Replacing residues in a minibinder against a PepSY-like protein

The target was a beta-lactamase-inhibitor-like PepSY-like domain-containing protein from Bacteroidota, possibly a single domain of it.

Target sequence: MKKSILFILLFSIMIASCESHTEISEDKVPAAVVTAFKAKYPGATVTKWVTEKKDGQTIYEAVFKETNGGEEEAEFNADGSFIKEH

Starting minibinder: ESEVIRRIRKALKDAKSGLGKKMSKEEAEAAFYDIMDLFLELMREDGADEVDLESGMAAFDARLKRELRISKTALLRMADQLEKVLDTYIALQQ

Predicted starting complex, target first:
């Protein structure tokens, strides 16, 4: 009858539908971001674009493959400034 | 403090460190399933019955599969949330 407190906490987080990350089409990505990505990673193929909302601002993440096959992720501010790579 | 709690902290720290570098999606998946197994062990220590253990495992698996499909950055957020779950649990036990 008594539920585990840990179960309640974990289950609640796992089923939550609140997501900060949303896949978007490239035509909704700011031009400055697309331009900055192409300059930083010439020849790379974008698999998808993902947005994240952070501190009231939208962060744009490219998921991409370089010509030699590695899949990587890079984050940009809406103005095209680079944040970090994963 | 439970030995399982220490193992969860280390597993989460290692997963977050690897996701911030060049951990593959396959390596990330394996790391998160190891974390799931540790959380199930902790839930068992906390008195969860078999129905709740199965429900927790299914929910974790579903969430993990969804975040893997999105990106490794989404997995980092999941790891942050799992750390908050652990911290909240510890705080409630005093």
């Amino acid at each position: 009858m008594k539920k585990s407190i840990l179960f309640i906490l974990l289950f609640s987080i796992m089923i939550a539908s609140c997501e900060s990350h949303t896949e978007i089409s490239e035509d909704k990505v700011p031009a400055a971001v697309v331009t900055a990505f192409k300059a930083k990673y010439p020849g790379a193929t974008v698999t998808k674009w993902v947005t994240e909302k952070k501190d009231g601002q939208t962060i744009y993440e490219a998921v991409f493959k370089e010509t030699n096959g590695g899949e990587e992720e890079a984050e940009f501010n809406a103005d095209g400034s680079f944040i970090k790579e994963h | 403090e439970s030995e399982v709690i220490r193992r969860i902290r280390k597993a989460l720290k290692d997963a977050k460190s690897g996701l911030g570098k060049k951990m593959s999606k396959e390596e990330a998946e394996a790391a998160f399933y190891d974390i799931m197994d540790l959380f199930l062990e902790l839930m068992r220590e906390d008195g969860a019955d078999e129905v709740d253990l199965e429900s927790g495992m299914a929910a974790f698996d579903a969430r993990l599969k969804r975040e893997l499909r999105i990106s490794k950055t989404a997995l980092l957020r999941m790891a942050d949330q799992l750390e908050k779950v652990l911290d909240t649990y510890i705080a409630l036990q005093q």

All structures and binding changes here were computational predictions, and none was confirmed by measurement.

The first step made the binder replacements G56K and F60R, and the design ranked far worse than the starting sequence. In helix 3, G56 had grazed the target's F7 and F11, while F60 had packed against its M14. No reliable pose emerged, but two positive charges probably suited this hydrophobic surface poorly.

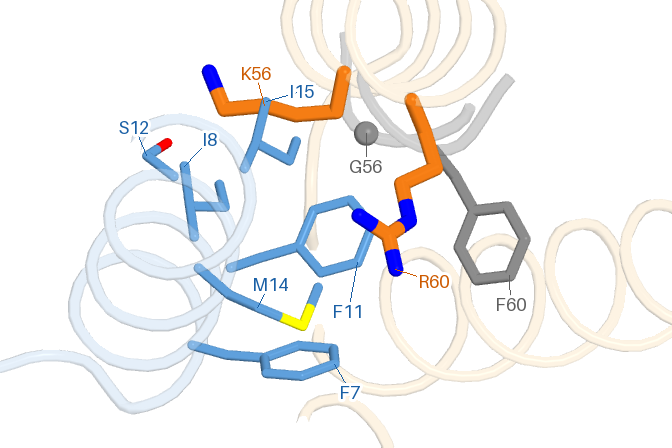
G56K and F60R near target F7, F11 and M14, with old side chains gray, new ones orange and target residues blue. Here and below, any dashes link polar atoms that lie close in one sampled model; the text goes by what most predictions agree on, which may be fewer bonds.

With A48V and S71T, the modelled interaction got weaker. Both sat in loops, A48 brushing the target's S4 and S71 its E61, V63 and E73. The pose was too uncertain to explain the loss.

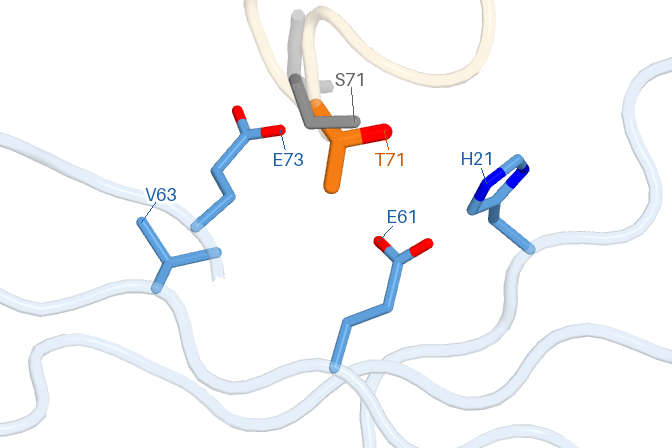
S71T near target E61, V63 and E73.

G20D and G56F came next and ranked higher. Where glycine had offered no side chain, F56 packed against the target's F7, L10 and M14, a plausible gain in hydrophobic burial. D20, in helix 1, only skimmed target H86, as glycine had. The pair became part of the parent sequence, the best design so far and the basis for the next step.

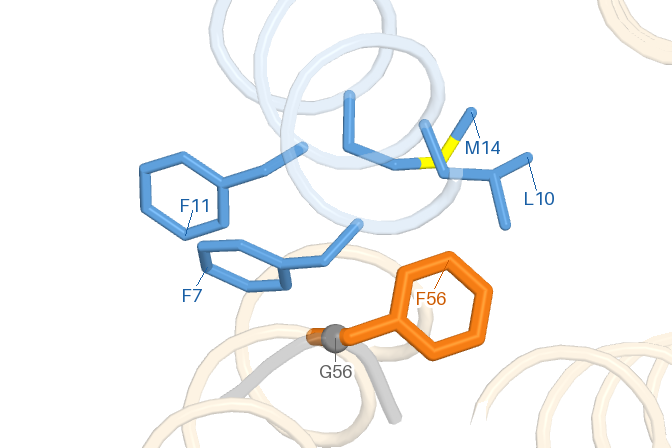
G56F with target F7, L10, F11 and M14.

D20L with S71L was expected to give a weaker binder. L20 lost the faint contact with target H86. L71 pressed a nonpolar side chain against the target's E61 and E73, and the binder's R77 slipped off target S20 and H21. Neither replacement was kept.

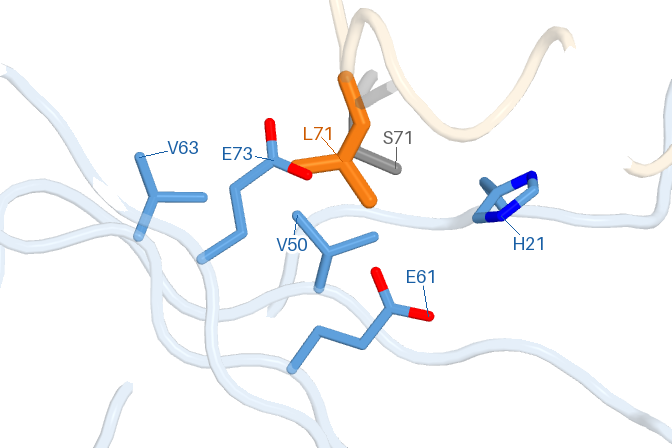
S71L with target H21, E61 and E73.

L53R and S71K left the ranking about level. Position 53, in helix 3, made no steady contact either way. K71 formed salt bridges with the target's E52 and E61, but the binder's T73 lost its hydrogen bond to E61, which may have offset them. The parent sequence stayed.

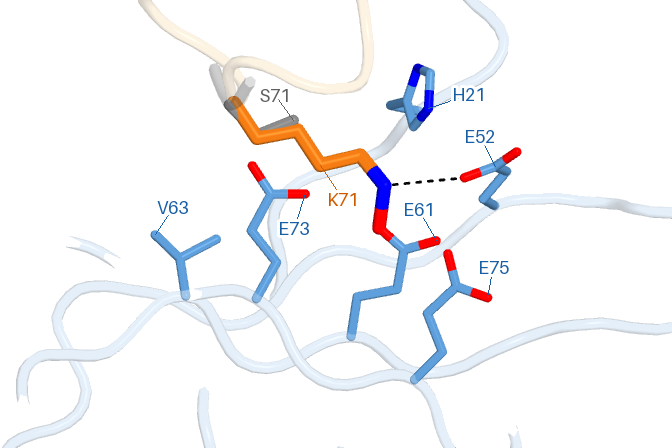
S71K with target H21, E52, E61 and E73.

The step combining K22T, S55I and F56Y ranked lower. Threonine gave up the salt bridges from the binder's loop residue K22 to the target's E72 and E85. I55 touched target F7 and F11 just as serine had, while Y56 no longer reached target M14. Either loss could have contributed.

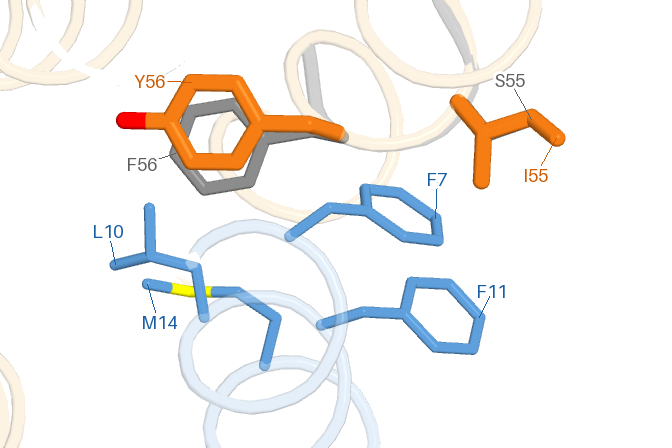
F56Y and S55I with target F7, L10, F11 and M14.

D52Q, F60A and A74P made no appreciable difference to the modelled interaction and were dropped. Q52, in helix 3, lost the salt bridge to the target's K3 but stayed against its F7. A60 still touched target M14, and P74, in helix 4, still touched target H21. Neither that salt bridge nor the ring at 60 appeared essential.

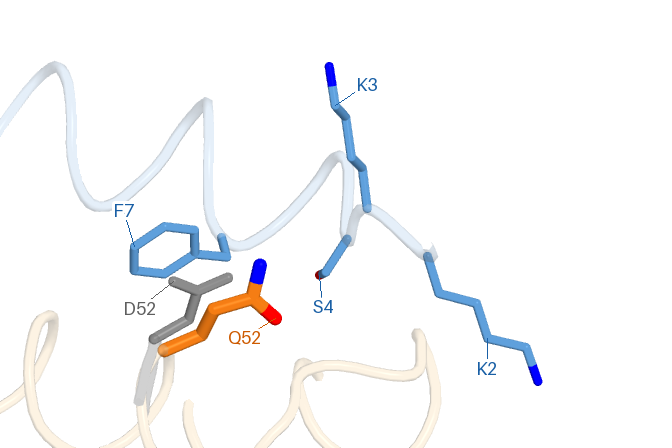
D52Q with target K3 and F7.

After F60Y, R77L and Y89L, the design again ranked alongside the parent sequence, which was retained. Y60 preserved the packing on target M14. In helix 4, L77 could not keep arginine's hydrogen bond to target S20, and L89 held target L6 but not I5. The contacts did not explain why these losses cost so little.

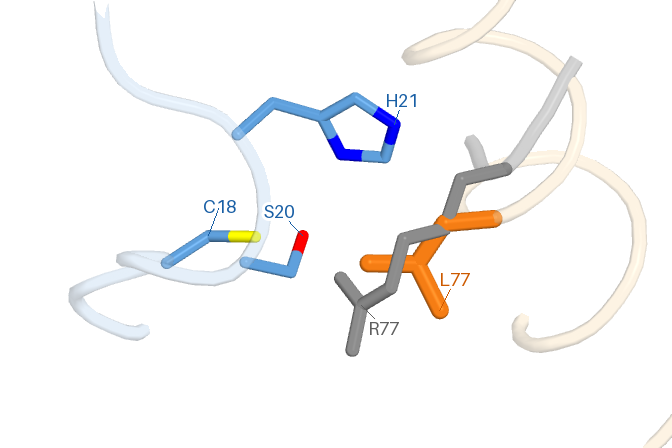
R77L with target C18, S20 and H21.

I70L and Q81E strengthened the modelled interaction, and both were carried forward. At the end of helix 3, I70 had packed on the target's V50 and made a backbone hydrogen bond to its K48. L70 leaned on target H21 instead, and the binder's A74 gained a backbone hydrogen bond to that histidine, perhaps seating this segment better. In helix 4, position 81 grazed target I13 before and after.

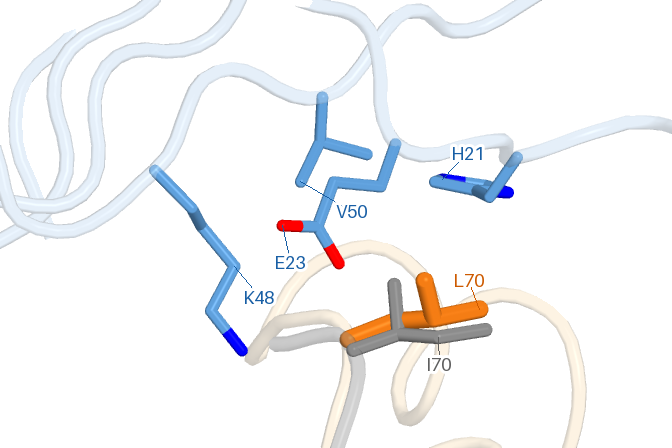
I70L with target H21, K48 and V50.

A design with E26A, F56A and S71V ranked worse. Position 26, in helix 2, had no steady contact in either form. A56 kept target F7 but let go of L10 and M14. V71 traded serine's hydrogen bond to target E61 for packing on H21, V50 and E73, and the binder's T73 lost its hydrogen bond to target H21.

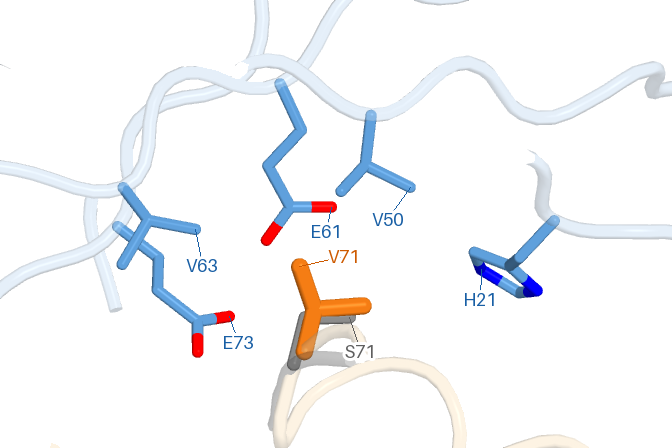
S71V with target H21, V50, E61 and E73.

With A74V and R77E, the modelled interaction became much weaker. V74 lacked alanine's backbone hydrogen bond to target H21. E77 hydrogen-bonded to that histidine, but lost arginine's hold on target C18 and S20 and brought a negative charge near target E52. Since leucine had been tolerated at 77, repulsion seemed a likelier cause than the missing arginine, though V74 may have shared the blame.

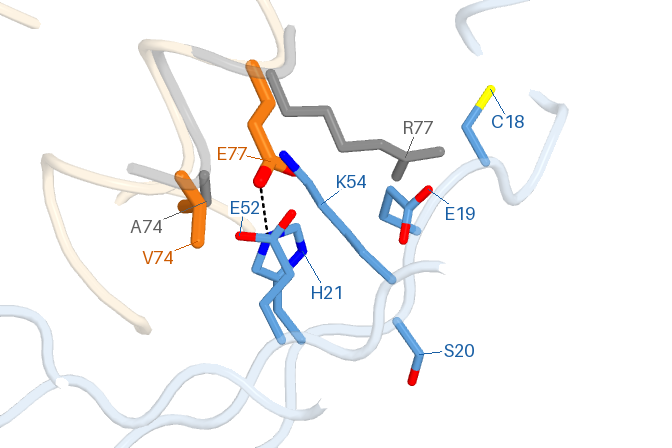
R77E and A74V with target C18, S20, H21 and E52.

F56A and S71V returned, now with K84G, and the result ranked lower. The binder's position 84, in helix 4, had no steady contact, though glycine can destabilize a helix. A56 and V71 behaved as before, and the binder's T73 and A74 both lost hydrogen bonds to target H21. Two similar outcomes suggested that the shared pair suited this parent sequence poorly.

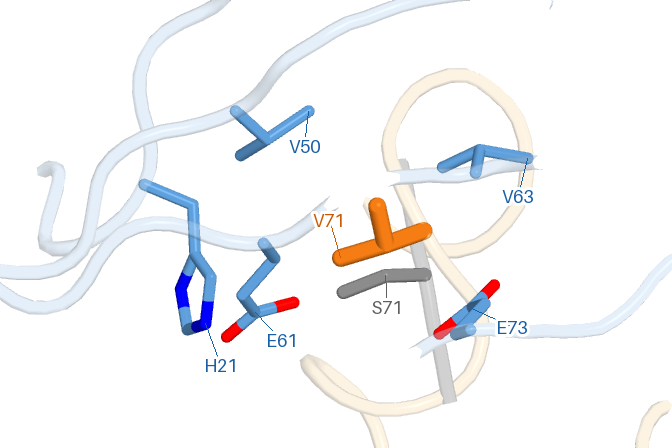
S71V with target H21, V50, E61 and E73.

K22N, R66I and K72Y produced what was expected to be a much weaker binder. N22 abandoned the salt bridges to the target's E72 and E85, and I66, in helix 3, lost light contacts with its C18 and H21. Y72, in helix 4, kept the backbone hydrogen bond to target E73 but not the packing. Removing two lysines beside such an acidic surface was probably costly.

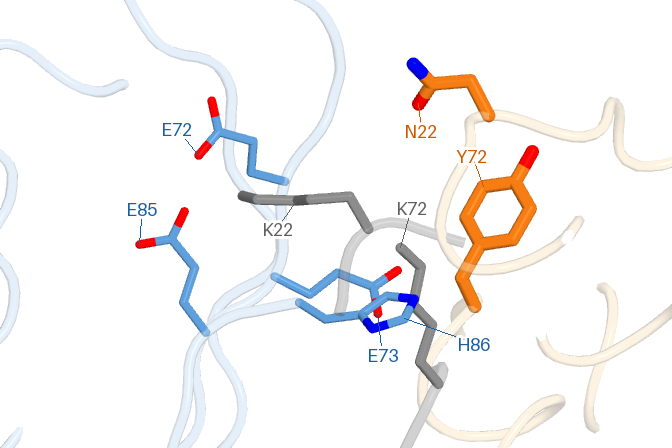
K72Y and K22N with target E72, E73, E85 and H86.

The next step joined F56A to E81Q and I90V, and it ranked better. A56 again touched only target F7, but the binder's F39 gained packing on target L6 and its L82 on target M14. The restored Q81 packed on target I13, while position 90, in helix 4, made no steady contact. A large residue at 56 was apparently dispensable, and all three replacements entered the parent sequence.

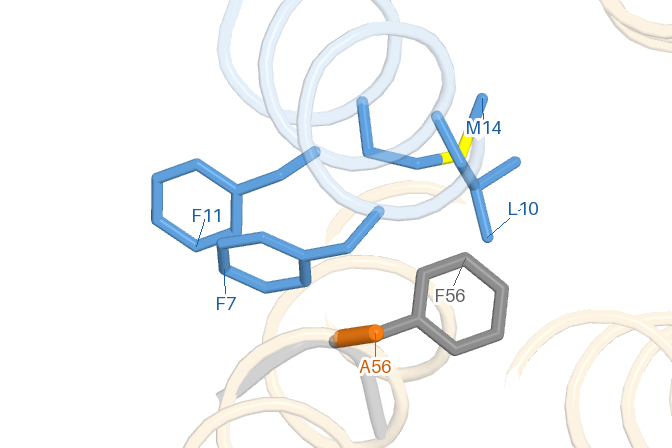
F56A with target F7, L10 and M14.

A15L, L53R and S71V made the modelled interaction stronger and were adopted. Neither position 15, in helix 1, nor position 53 contacted the target steadily. V71 exchanged the hydrogen bond to target E61 for packing on V50, E61 and E73, and the binder's D20 gained a backbone hydrogen bond to target K84. This time the binder's T73 kept its bond to target H21. A56 and V71 had twice ranked lower together, so their value seemed to depend on the surrounding sequence.

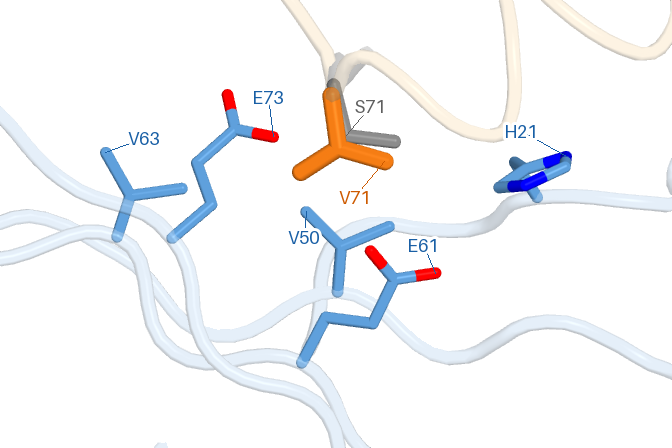
S71V with target V50, E61 and E73.

L19F, S55G and L70F dropped the design far down the ranking. F19 lost leucine's backbone hydrogen bond to target H86, and its binder neighbor D20 lost the one to target K84. G55 retained only a faint contact with target F11. F70 gained packing on target H21 and a backbone bond to K48, which evidently did not compensate.

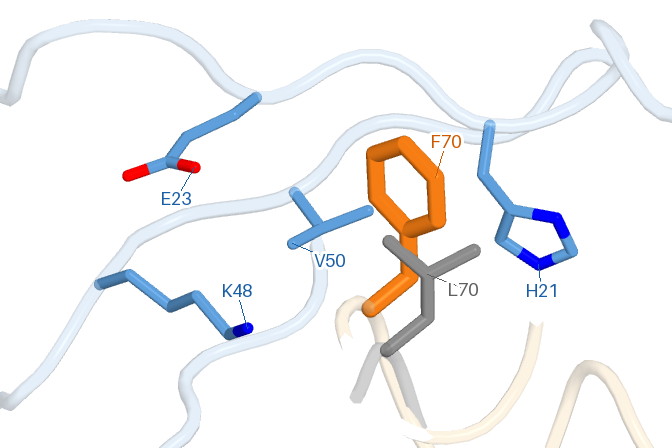
L70F with target H21, K48 and V50.

The modelled interaction also weakened sharply with K25W and T73P. In helix 2, W25 swapped a salt bridge to target E73 for a hydrogen bond to target E71. The binder's T73, in helix 4, had hydrogen-bonded to target H21 and E61. Proline, with no hydroxyl or backbone NH, only packed on target H86. The backbone bonds from the binder's L19 and D20 vanished as well.

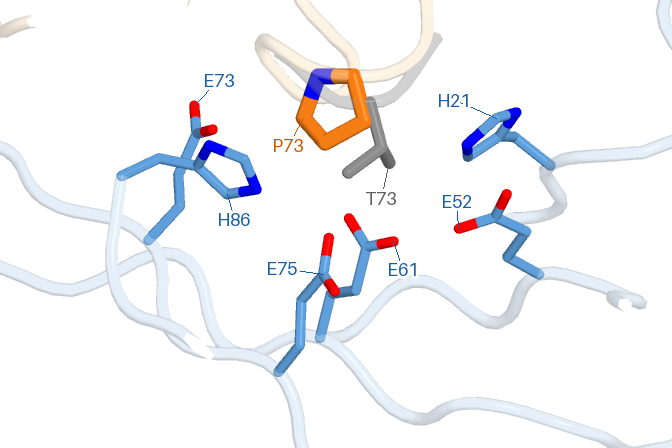
T73P with target H21, E61 and H86.

K22D with V71A was expected to be a weaker binder. D22 lost the salt bridge to target E85 and the packing on H86, so a third replacement of this lysine had accompanied a decline. The smaller A71 reached target V50 but no longer E61 or E73.

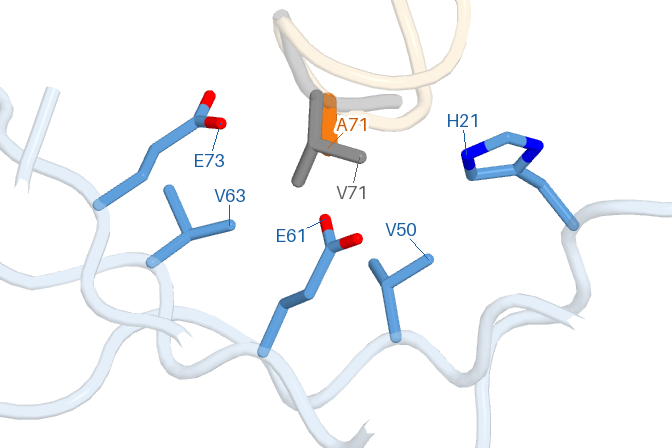
V71A with target V50, E61 and E73.

L42I, V71L and Q81Y ranked far lower. Each kept its predecessor's partners: target L6 for I42 in helix 2, target V50, E61 and E73 for L71, and target I13 for Y81. Those contacts did not explain the fall, although the binder's L19 and D20 again lost their backbone bonds to target H86 and K84.

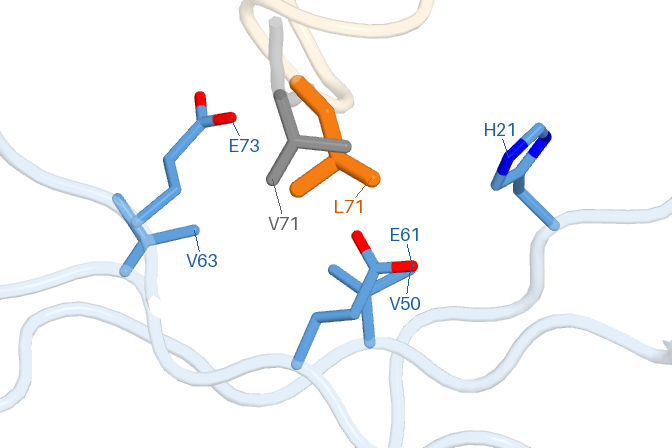
V71L with target V50, E61 and E73.

The best design was therefore the parent sequence established by A15L, L53R and S71V, which also carried G20D, G56A, I70L and I90V relative to the start. It ranked far better than the starting minibinder, and its interface was predicted with confidence.

Final sequence: ESEVIRRIRKALKDLKSGLDKKMSKEEAEAAFYDIMDLFLELMREDGADEVDRESAMAAFDARLKRELRLVKTALLRMADQLEKVLDTYVALQQ

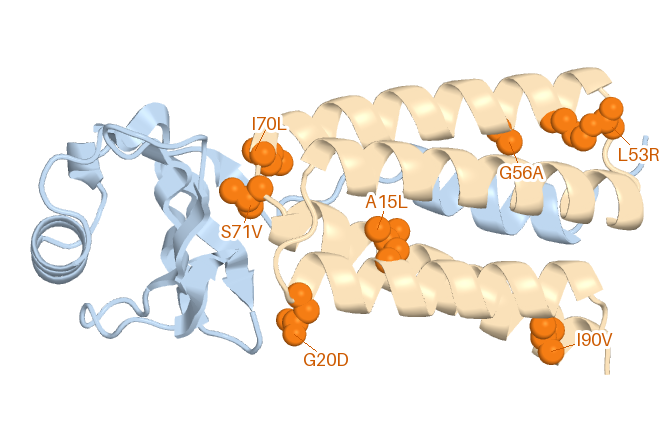
The final complex, with the target pale blue, the binder pale orange and side chains that differ from the start as orange spheres.

The predictions favored a largely nonpolar face against the target's helix from L6 to M14. The binder's F39, L42, M43, A56, A59, F60, M78, L82, V85 and Y89 supplied it, with D46 hydrogen-bonding near the helix's start. Both alanine and phenylalanine were accommodated at 56 and 60, whereas placing positive charges at both was strongly disfavored.

Against the target's acidic strands, the predictions favored lysine at binder position 22 for target E85, and designs that kept K25 and K72 near target E73. They also favored a hydrogen-bonding threonine at 73 for target H21 and E61, leucine at 70 and, in the final context, valine at 71. The backbone bonds from binder positions 19, 20 and 74 to target H86, K84 and H21 appeared worth preserving. Designs ranked lower when they lost K22 or carried leucine at 71, proline at 73 or glutamate at 77. Because every step combined replacements, these preferences remained inferences about individual residues.